# Design review: a minibinder against EIIAB-Man

The target is EIIAB-Man from Bacillota.

Target sequence, possibly a single domain: MENKVGILLASHGQYCLGAKDSLEMIIGPCDHLLCVSITPQMNNEEARQQMKRAYESLHQQCDEVLIFTDLLCGTPNNVAVRLMMDEEDITVMTGYNLVILVELVNRRNTTAMKVCELIEDSKEILASSLRIMNKRGEM

Starting binder: SFARRYAEAFLNDEFDDNPEKAREFQRRAEELGDFLVIKKNPETGEILSASPLPSEEAERLLAEQ

Predicted starting complex, target first:
Amino acid sequence: MENKVGILLASHGQYCLGAKDSLEMIIGPCDHLLCVSITPQMNNEEARQQMKRAYESLHQQCDEVLIFTDLLCGTPNNVAVRLMMDEEDITVMTGYNLVILVELVNRRNTTAMKVCELIEDSKEILASSLRIMNKRGEM
Amino acid sequence: SFARRYAEAFLNDEFDDNPEKAREFQRRAEELGDFLVIKKNPETGEILSASPLPSEEAERLLAEQ
Repeated sequence: MENKVGILLASHGQYCLGAKDSLEMIIGPCDHLLCVSITPQMNNEEARQQMKRAYESLHQQCDEVLIFTDLLCGTPNNVAVRLMMDEEDITVMTGYNLVILVELVNRRNTTAMKVCELIEDSKEILASSLRIMNKRGEM
Repeated sequence: SFARRYAEAFLNDEFDDNPEKAREFQRRAEELGDFLVIKKNPETGEILSASPLPSEEAERLLAEQ
């Protein structure tokens, strides 16, 4: 049976919506990928309920859910980690950008794997993204 | 360990009413890498965090509880 990974993009404001738009321009339409945009009008309970509904929608069709959040300790991340504590098979990644999303989501789309394998396969690219331009690389 | 301090602060709800503490953790997270992976220890349920630093250092940080 094939492991399916749901993707939830969460952010302060509309960052996740633009990220999904750009991501799908690059790698094509993505199934099992939802956004939760937290607005200034939302209180913490409203944010929690929106994220929980998105998680439940994904979990109906997916074995694991990977939640990307913009900033550690911000409301989207606090809500996501709280949900991770109460539910099974959630992993939270914080600090995402378009490069990270393209790599991880494209691998999810092309190969069935668990979230831990997805992260491990991508580890060197993700760890060294800014260091590629280091002048020490000249020989 | 950063993971332990983050988990304690999170479980004590220290971020919601203390934006300066939240920003301190954000700055330290940037020092660890471009992003962090947060998950729970499957045996104990405790919060773990890791960074995609060079794999040896990231594995050491993830292995600590």

All structures and effects described here come from computation, and none is measured by experiment.

## 1. F15P, K39R, L53Y

The starting binder is the first template, the design that receives substitutions until a better one replaces it. Its loop residue Phe15 rests on the target's Cys73, while Lys39 grazes target Met84 and Thr91, and Leu53 grazes Ala127. Due to F15P, K39R and L53Y, the predicted interaction is severely undermined. No reliable pose emerges. Proline is a plausible cause, since it removes an aromatic contact and constrains the loop.

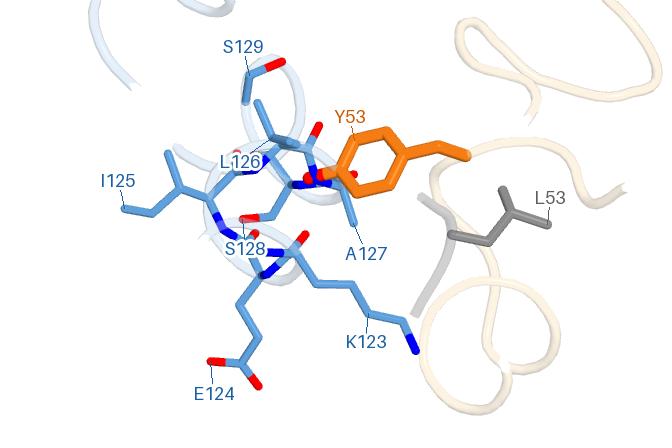
L53Y overlaid on the template's pose, with the old side chain gray, the new one orange and target residues, including Leu126 and Ala127, blue. The close-ups each come from a single predicted structure, whose polar contacts are dashed; the text counts only contacts that most of the models share.

## 2. D34L, L36N

Binder Asp34 lies against the target's Leu130. Leu36, in the binder's first strand, contacts target Leu72 and pairs with the backbone of Thr94. The modelled grip of the D34L/L36N variant on the target loosens. Its placement is uncertain, but a short, polar asparagine may be a poor neighbor for Leu72.

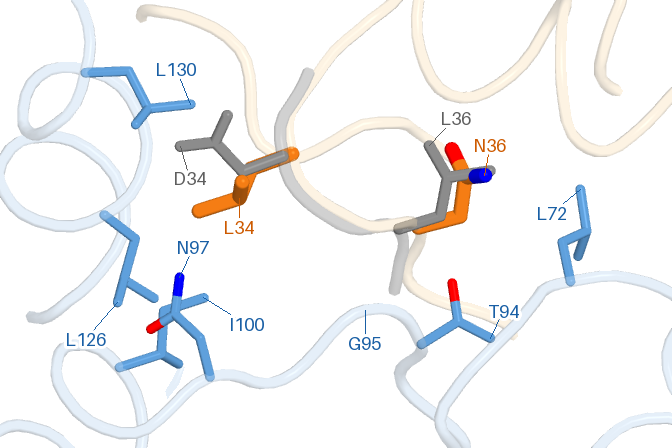
L36N and D34L, with target Leu72, Thr94 and Leu130.

## 3. F2N, A22I, E59W

In the binder's helices, Phe2 meets target Leu72, Ala22 brushes Cys73, and Glu59 forms a salt bridge with Lys123. With F2N, A22I and E59W, the computed complex seems more loosely bound. The new contacts cannot be assigned, though losing either the aromatic ring or the charge pair could contribute.

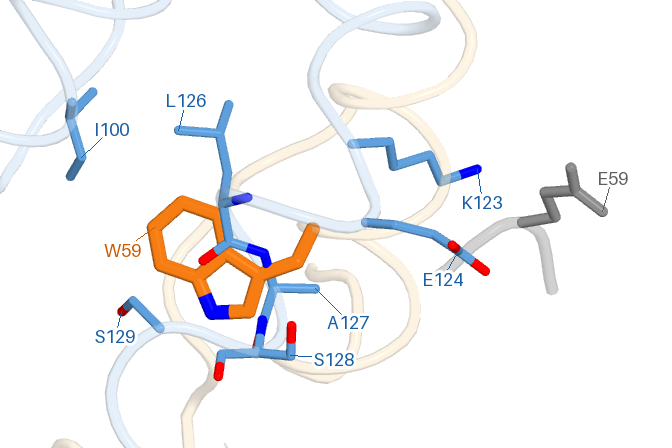
E59W overlaid on the template's pose, near target Lys123, Glu124 and Ala127.

## 4. Y6M, F10Y

Both positions sit in the binder's first helix. Tyr6 covers target Leu72 and Cys73 and hydrogen-bonds to Asn77, while Phe10 lies across Asn78, Val81 and Arg82. The predicted binding outcome for Y6M and F10Y, compared with the template, is a large loss. No dependable pose remains. Methionine cannot reproduce the tyrosine's hydroxyl bond, and a new hydroxyl at position 10 may be costly to bury.

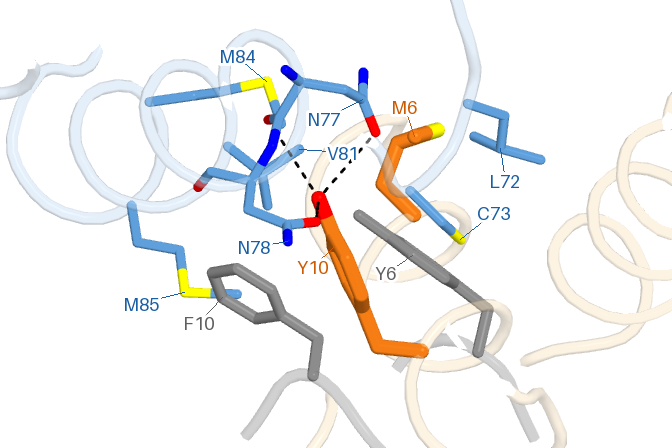
F10Y and Y6M, with target Leu72, Cys73, Asn77 and Val81.

## 5. L36Y, K39S, I47L

In the binder's strands, Leu36 contacts target Leu72 and Thr94, Lys39 skims Met84 and Thr91, and Ile47 leans on Met85. Our model estimates that L36Y, K39S and I47L leave binding about unchanged, and the template stays.

Tyr36 keeps the backbone bond to target Thr94 and now rests on that residue instead of Leu72. Ser39 and Leu47 make only glancing contacts. Target Lys123 loses its salt bridge to binder Glu59 but gains contact with Leu53. The preserved strand pairing may explain the tolerance.

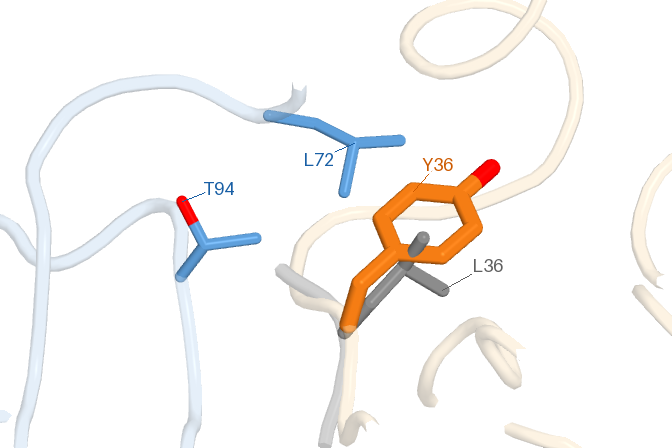
L36Y, with target Leu72 and Thr94.

## 6. A22Y, P52A, S55Y

Binder Ala22 just reaches target Cys73, Pro52 sits on Leu126, and Ser55 has no lasting contact. Due to A22Y, P52A and S55Y, the modelled interaction is greatly weakened. The binder cannot be placed with confidence. Tyrosine may crowd position 22, or the loop may lose its shape without proline.

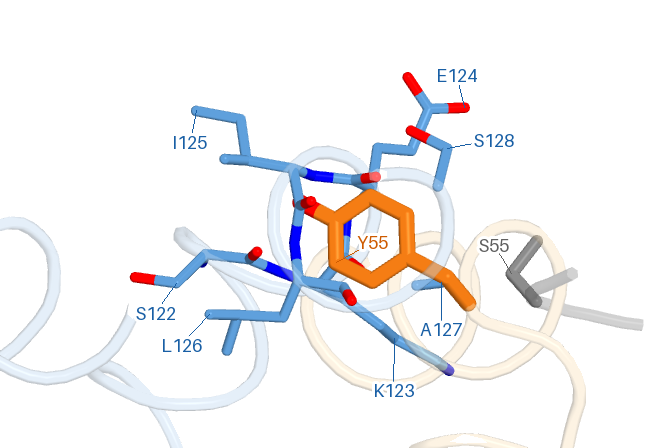
S55Y overlaid on the template's pose, near target Lys123, Glu124 and Ala127.

## 7. F2A, P52N, L53F

Binder Phe2 and Pro52 cover target Leu72 and Leu126 respectively, and Leu53 lies at the edge of Ala127. The predicted grip of the F2A/P52N/L53F variant loosens sharply. With no trustworthy pose to inspect, a reasonable guess is that both target leucines lose nonpolar cover.

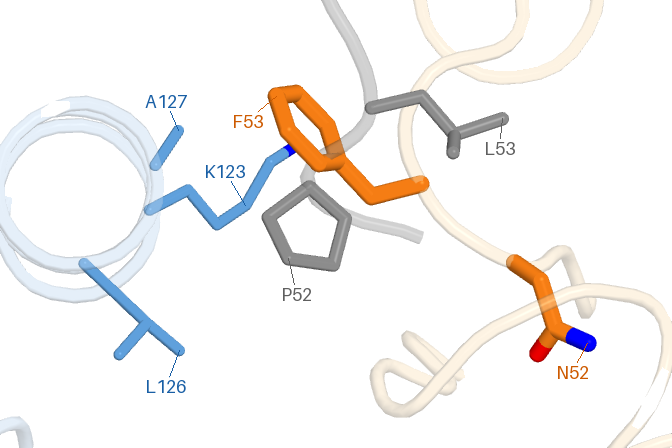
L53F and P52N, with target Lys123, Leu126 and Ala127.

## 8. L36F, I38V, L53A

Binder Leu36 and Ile38 pair with the backbones of target Thr94 and Val92, and their side chains reach Leu72, Val81 and Met84. Binder Leu53 is peripheral. With L36F, I38V and L53A, the modelled complex seems far more loosely bound. Its geometry is unresolved. Since design 5 tolerates a ring at position 36, the shortened side chains at 38 and 53 are the likelier causes.

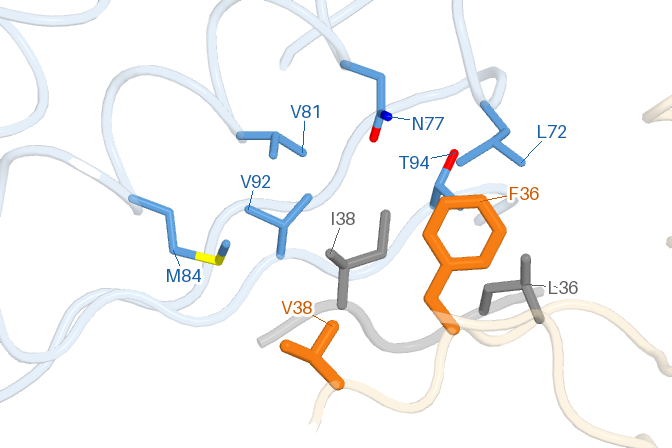
I38V and L36F overlaid on the template's pose, near target Leu72, Val81 and Met84.

## 9. E31I, F35E, S55D

Binder Glu31 and Ser55 make no sustained contact, whereas the loop residue Phe35 nestles among target Met93, Thr94, Gly95, Ile100 and Leu126. Against the template, the expected binding outcome for E31I, F35E and S55D is a heavy loss. No clear pose is found, probably because a carboxylate is hard to bury in this largely nonpolar pocket.

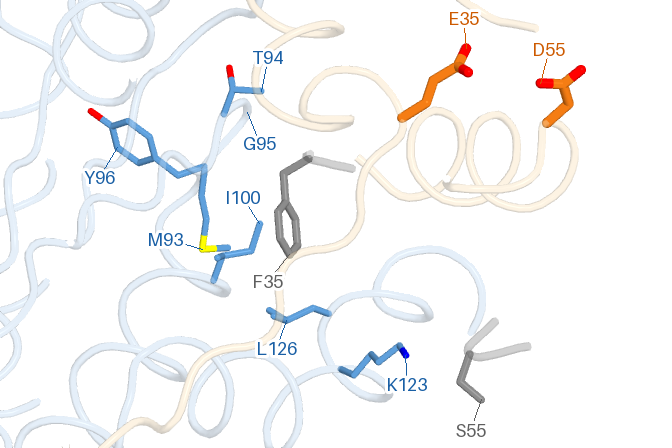
F35E and S55D overlaid on the template's pose, near target Met93, Ile100 and Leu126.

## 10. F10L, A22I, K39T

Binder Phe10 spans target Asn78, Val81 and Arg82, while Ala22 and Lys39 touch the target only lightly. Our model estimates that F10L, A22I and K39T diminish binding. The new contacts are uncertain. Leucine may cover the target helix less well than a ring does, although A22I, shared with design 3, could also be responsible.

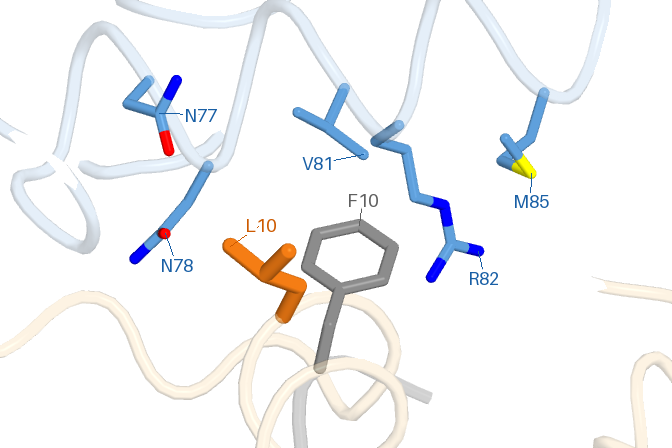
F10L, with target Asn78, Val81 and Arg82.

## 11. A22K, A29L, E59D

Ala22 and Ala29, in the binder's second helix, brush target Cys73 and Leu72, and Glu59 pairs with target Lys123. Due to A22K, A29L and E59D, the computed interaction is strongly undermined. No firm pose results. Design 5 loses the salt bridge at little apparent cost, so crowding at the two alanine sites seems the better explanation.

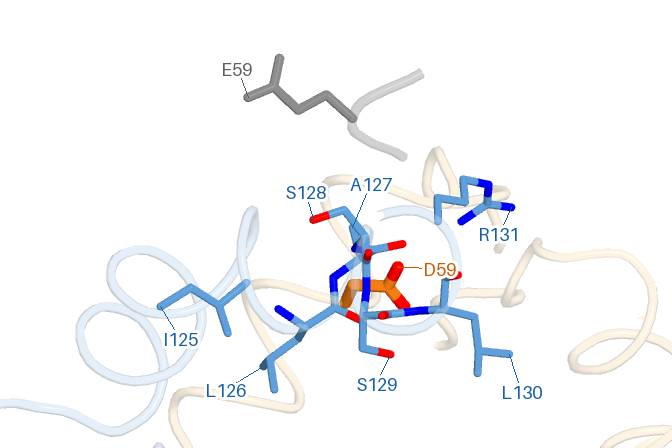
E59D overlaid on the template's pose, near target Leu126, Ala127 and Leu130.

## 12. D34E, L36N, I38L

Binder Asp34 meets target Leu130, Leu36 meets Leu72, and Ile38 fits against Val81 and Met84. The grip of the D34E/L36N/I38L variant is predicted to loosen.

Both backbone bonds of the strand survive, but Glu34 has no stable partner, Asn36 leaves target Leu72, and Leu38 keeps Met84 while losing Val81. Binder Phe2 also leaves Leu72, and Phe35 loses Gly95 and Ile100, although Ala22 settles onto Cys73. This suggests that strand pairing needs close side-chain packing around it.

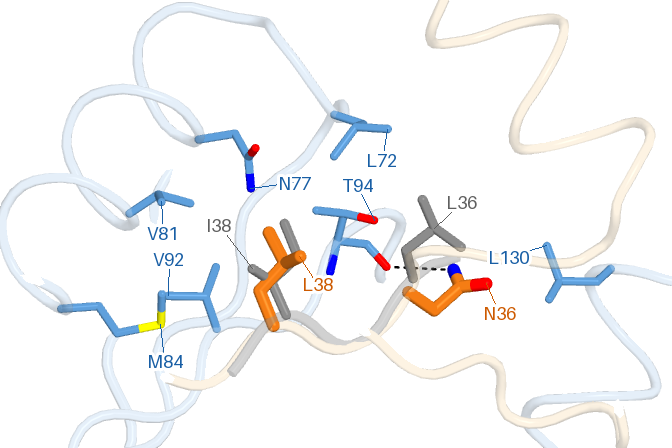
I38L and L36N, with target Val81, Met84, Val92 and Thr94.

## 13. Y6Q, F10R, I47R

Binder Tyr6, Phe10 and Ile47 cover a target surface running from Leu72 and Cys73 past Val81 and Arg82 to Met85. With Y6Q, F10R and I47R, the predicted complex seems much more loosely bound. The binder finds no convincing position. Likely reasons are lost hydrophobic cover and new positive charges near the target's Arg82.

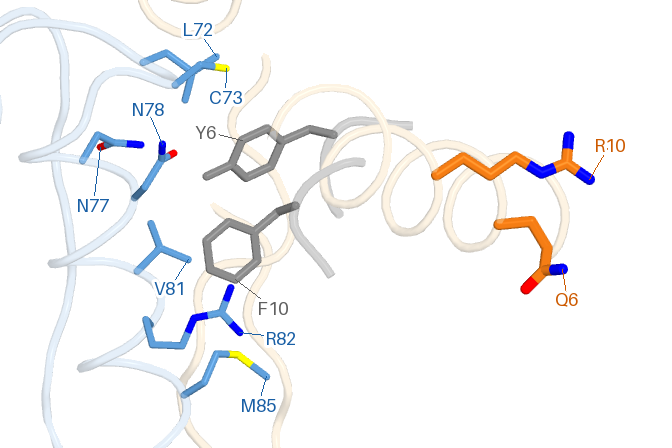
F10R and Y6Q overlaid on the template's pose, near target Cys73, Val81 and Arg82.

## 14. Q26L, I38Y, P52L

Binder Gln26 hydrogen-bonds to the backbone of target Leu72, Ile38 abuts Val81 and Met84, and Pro52 contacts Leu126. Relative to the template, the computed binding outcome for Q26L, I38Y and P52L is a major loss. The pose is undetermined. Leucine cannot make the glutamine's bond, and tyrosine may be too large for position 38.

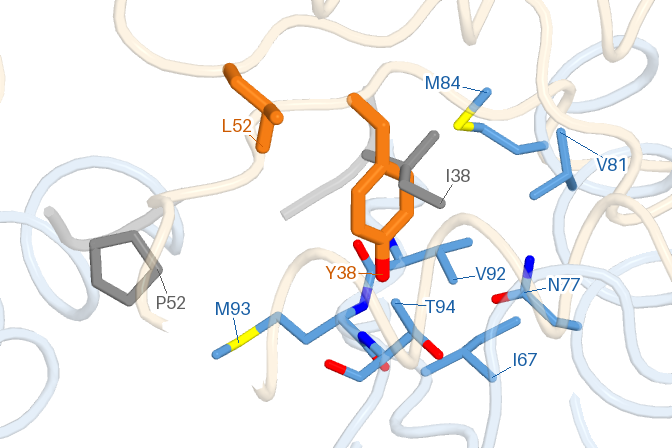
I38Y and P52L overlaid on the template's pose, with target Val81, Met84 and Val92.

## 15. F2Y, F10D, K40H

Binder Phe2 touches target Leu72, Phe10 covers Val81 and its neighbors, and Lys40 hydrogen-bonds to the backbone of Glu87. Our model estimates that F2Y, F10D and K40H greatly diminish binding. No contacts can be read reliably. Aspartate probably suits Val81 poorly, and histidine may lack the lysine's reach.

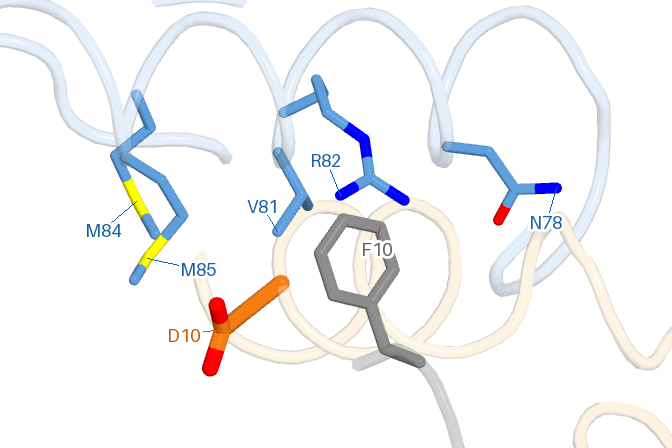
F10D overlaid on the template's pose, near target Asn78, Val81 and Arg82.

## 16. L36M, K39R, L53Y

Binder Leu36 contacts target Leu72 and Thr94, Lys39 skims Met84 and Thr91, and Leu53 just reaches Ala127. Due to L36M, K39R and L53Y, the predicted interaction is reinforced, and this design becomes the template.

Met36 gives up target Leu72 but keeps the strand pairing and adds a backbone hydrogen bond to Thr94. Arg39 stays peripheral, Tyr53 lies against target Leu126 and Ala127, and Pro52 gains Lys123. The ring's broader coverage may help, though no substitution is isolated. Design 1 also contains K39R and L53Y, which strengthens the case against F15P.

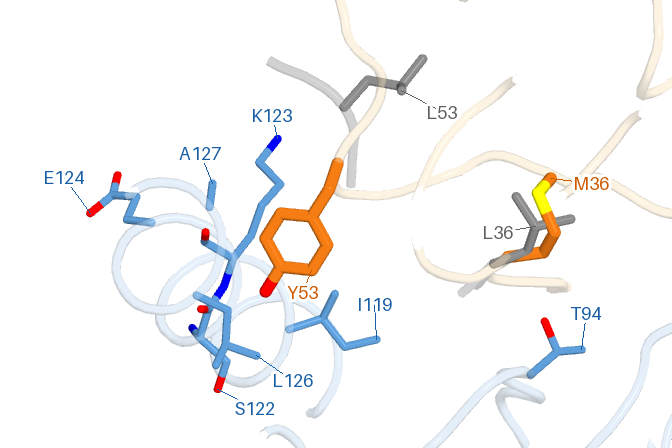
L36M and L53Y, with target Thr94, Leu126 and Ala127.

## 17. F10Q, D34I, R39I

In the new template, Phe10 covers target Asn78, Val81 and Arg82, Asp34 meets Leu130, and Arg39 grazes Met84, Thr91 and Cys116. The modelled grip of the F10Q/D34I/R39I variant loosens markedly.

The binder shifts. Gln10 hydrogen-bonds to target Asn77 and Asn78 but leaves Arg82, and neither new isoleucine holds a contact. Binder Leu11 replaces Lys40 against target Met85, while Pro52 loses Lys123 and Tyr53 loses Ala127. The new polar bonds apparently do not repay the lost packing.

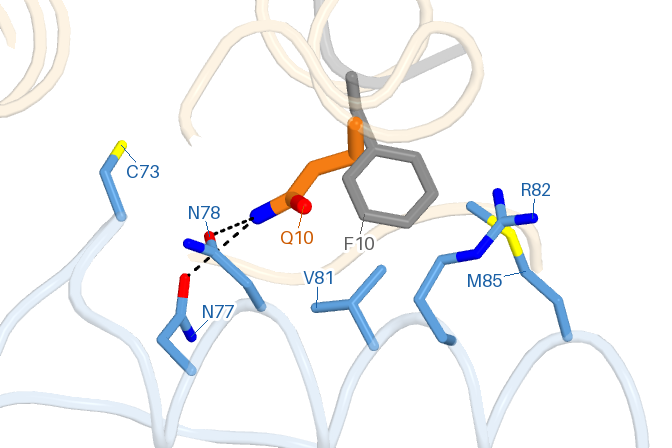
F10Q, with target Asn77, Asn78, Val81 and Arg82.

## 18. D34G, S49L

Binder Asp34 rests on target Leu130, and Ser49, in the second strand, has no regular partner on the target. With D34G and S49L, the computed complex seems more tightly bound, and both substitutions join the template.

The Gly34 backbone hydrogen-bonds to target Thr94, and Leu49 lightly touches Leu72. Binder Gln26 gains target Leu71, Pro52 moves from Lys123 to Leu126, and Pro54 takes up Lys123, while Phe35 loses Met93. Glycine's flexibility may let the loop settle closer, but a contribution from Leu49 cannot be excluded.

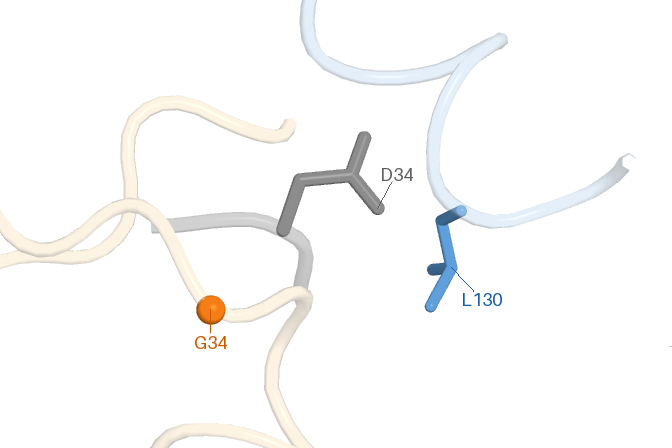
D34G, with target Leu130.

## 19. F15E, L49P

Binder Phe15 now lies against target Cys73 and Asn78, and Leu49 brushes Leu72. The predicted binding outcome for F15E and L49P, set against the template, is a large loss. No credible pose is obtained. Glutamate removes aromatic cover and proline can disrupt a strand, so either could be responsible.

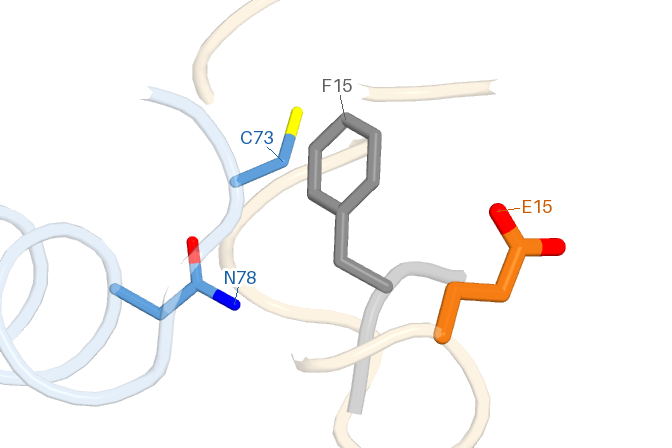
F15E, with target Cys73 and Asn78.

## What the predictions favor

Design 18 is the best overall. It carries D34G, L36M, K39R, S49L and L53Y and is predicted to bind far better than the starting binder.

Final sequence: SFARRYAEAFLNDEFDDNPEKAREFQRRAEELGGFMVIRKNPETGEILLASPYPSEEAERLLAEQ

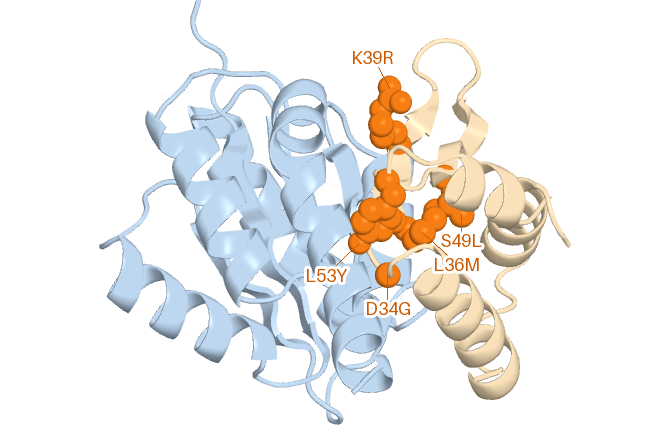
The whole final complex, with the target pale blue, the binder pale orange and the side chains that differ from the start as orange spheres.

The predictions favor a binder strand that pairs with target Val92 and Thr94 through positions 38 and 36. Position 36 accepts leucine, methionine or tyrosine, whereas both designs with asparagine fare worse. Position 38 appears to prefer isoleucine against target Val81 and Met84. Just before the strand, the favored loop has a flexible Gly34 and an aromatic Phe35 facing target Ile100 and Leu126.

The binder's aromatic Tyr6, Phe10 and Phe15 cover the target surface around Cys73, Asn78 and Val81, while Pro52, Tyr53 and Pro54 cover Lys123, Leu126 and Ala127. Polar support comes from binder Asp13, paired with target Arg82, and from Gln26 and Lys40, which bond to the target backbone.

The predictions disfavor charged or polar replacements for binder Tyr6, Phe10, Phe15 and Phe35, larger residues at 22, replacement of Pro52, and new prolines at 15 or 49. Every design combines substitutions, so each preference at a single position remains an inference.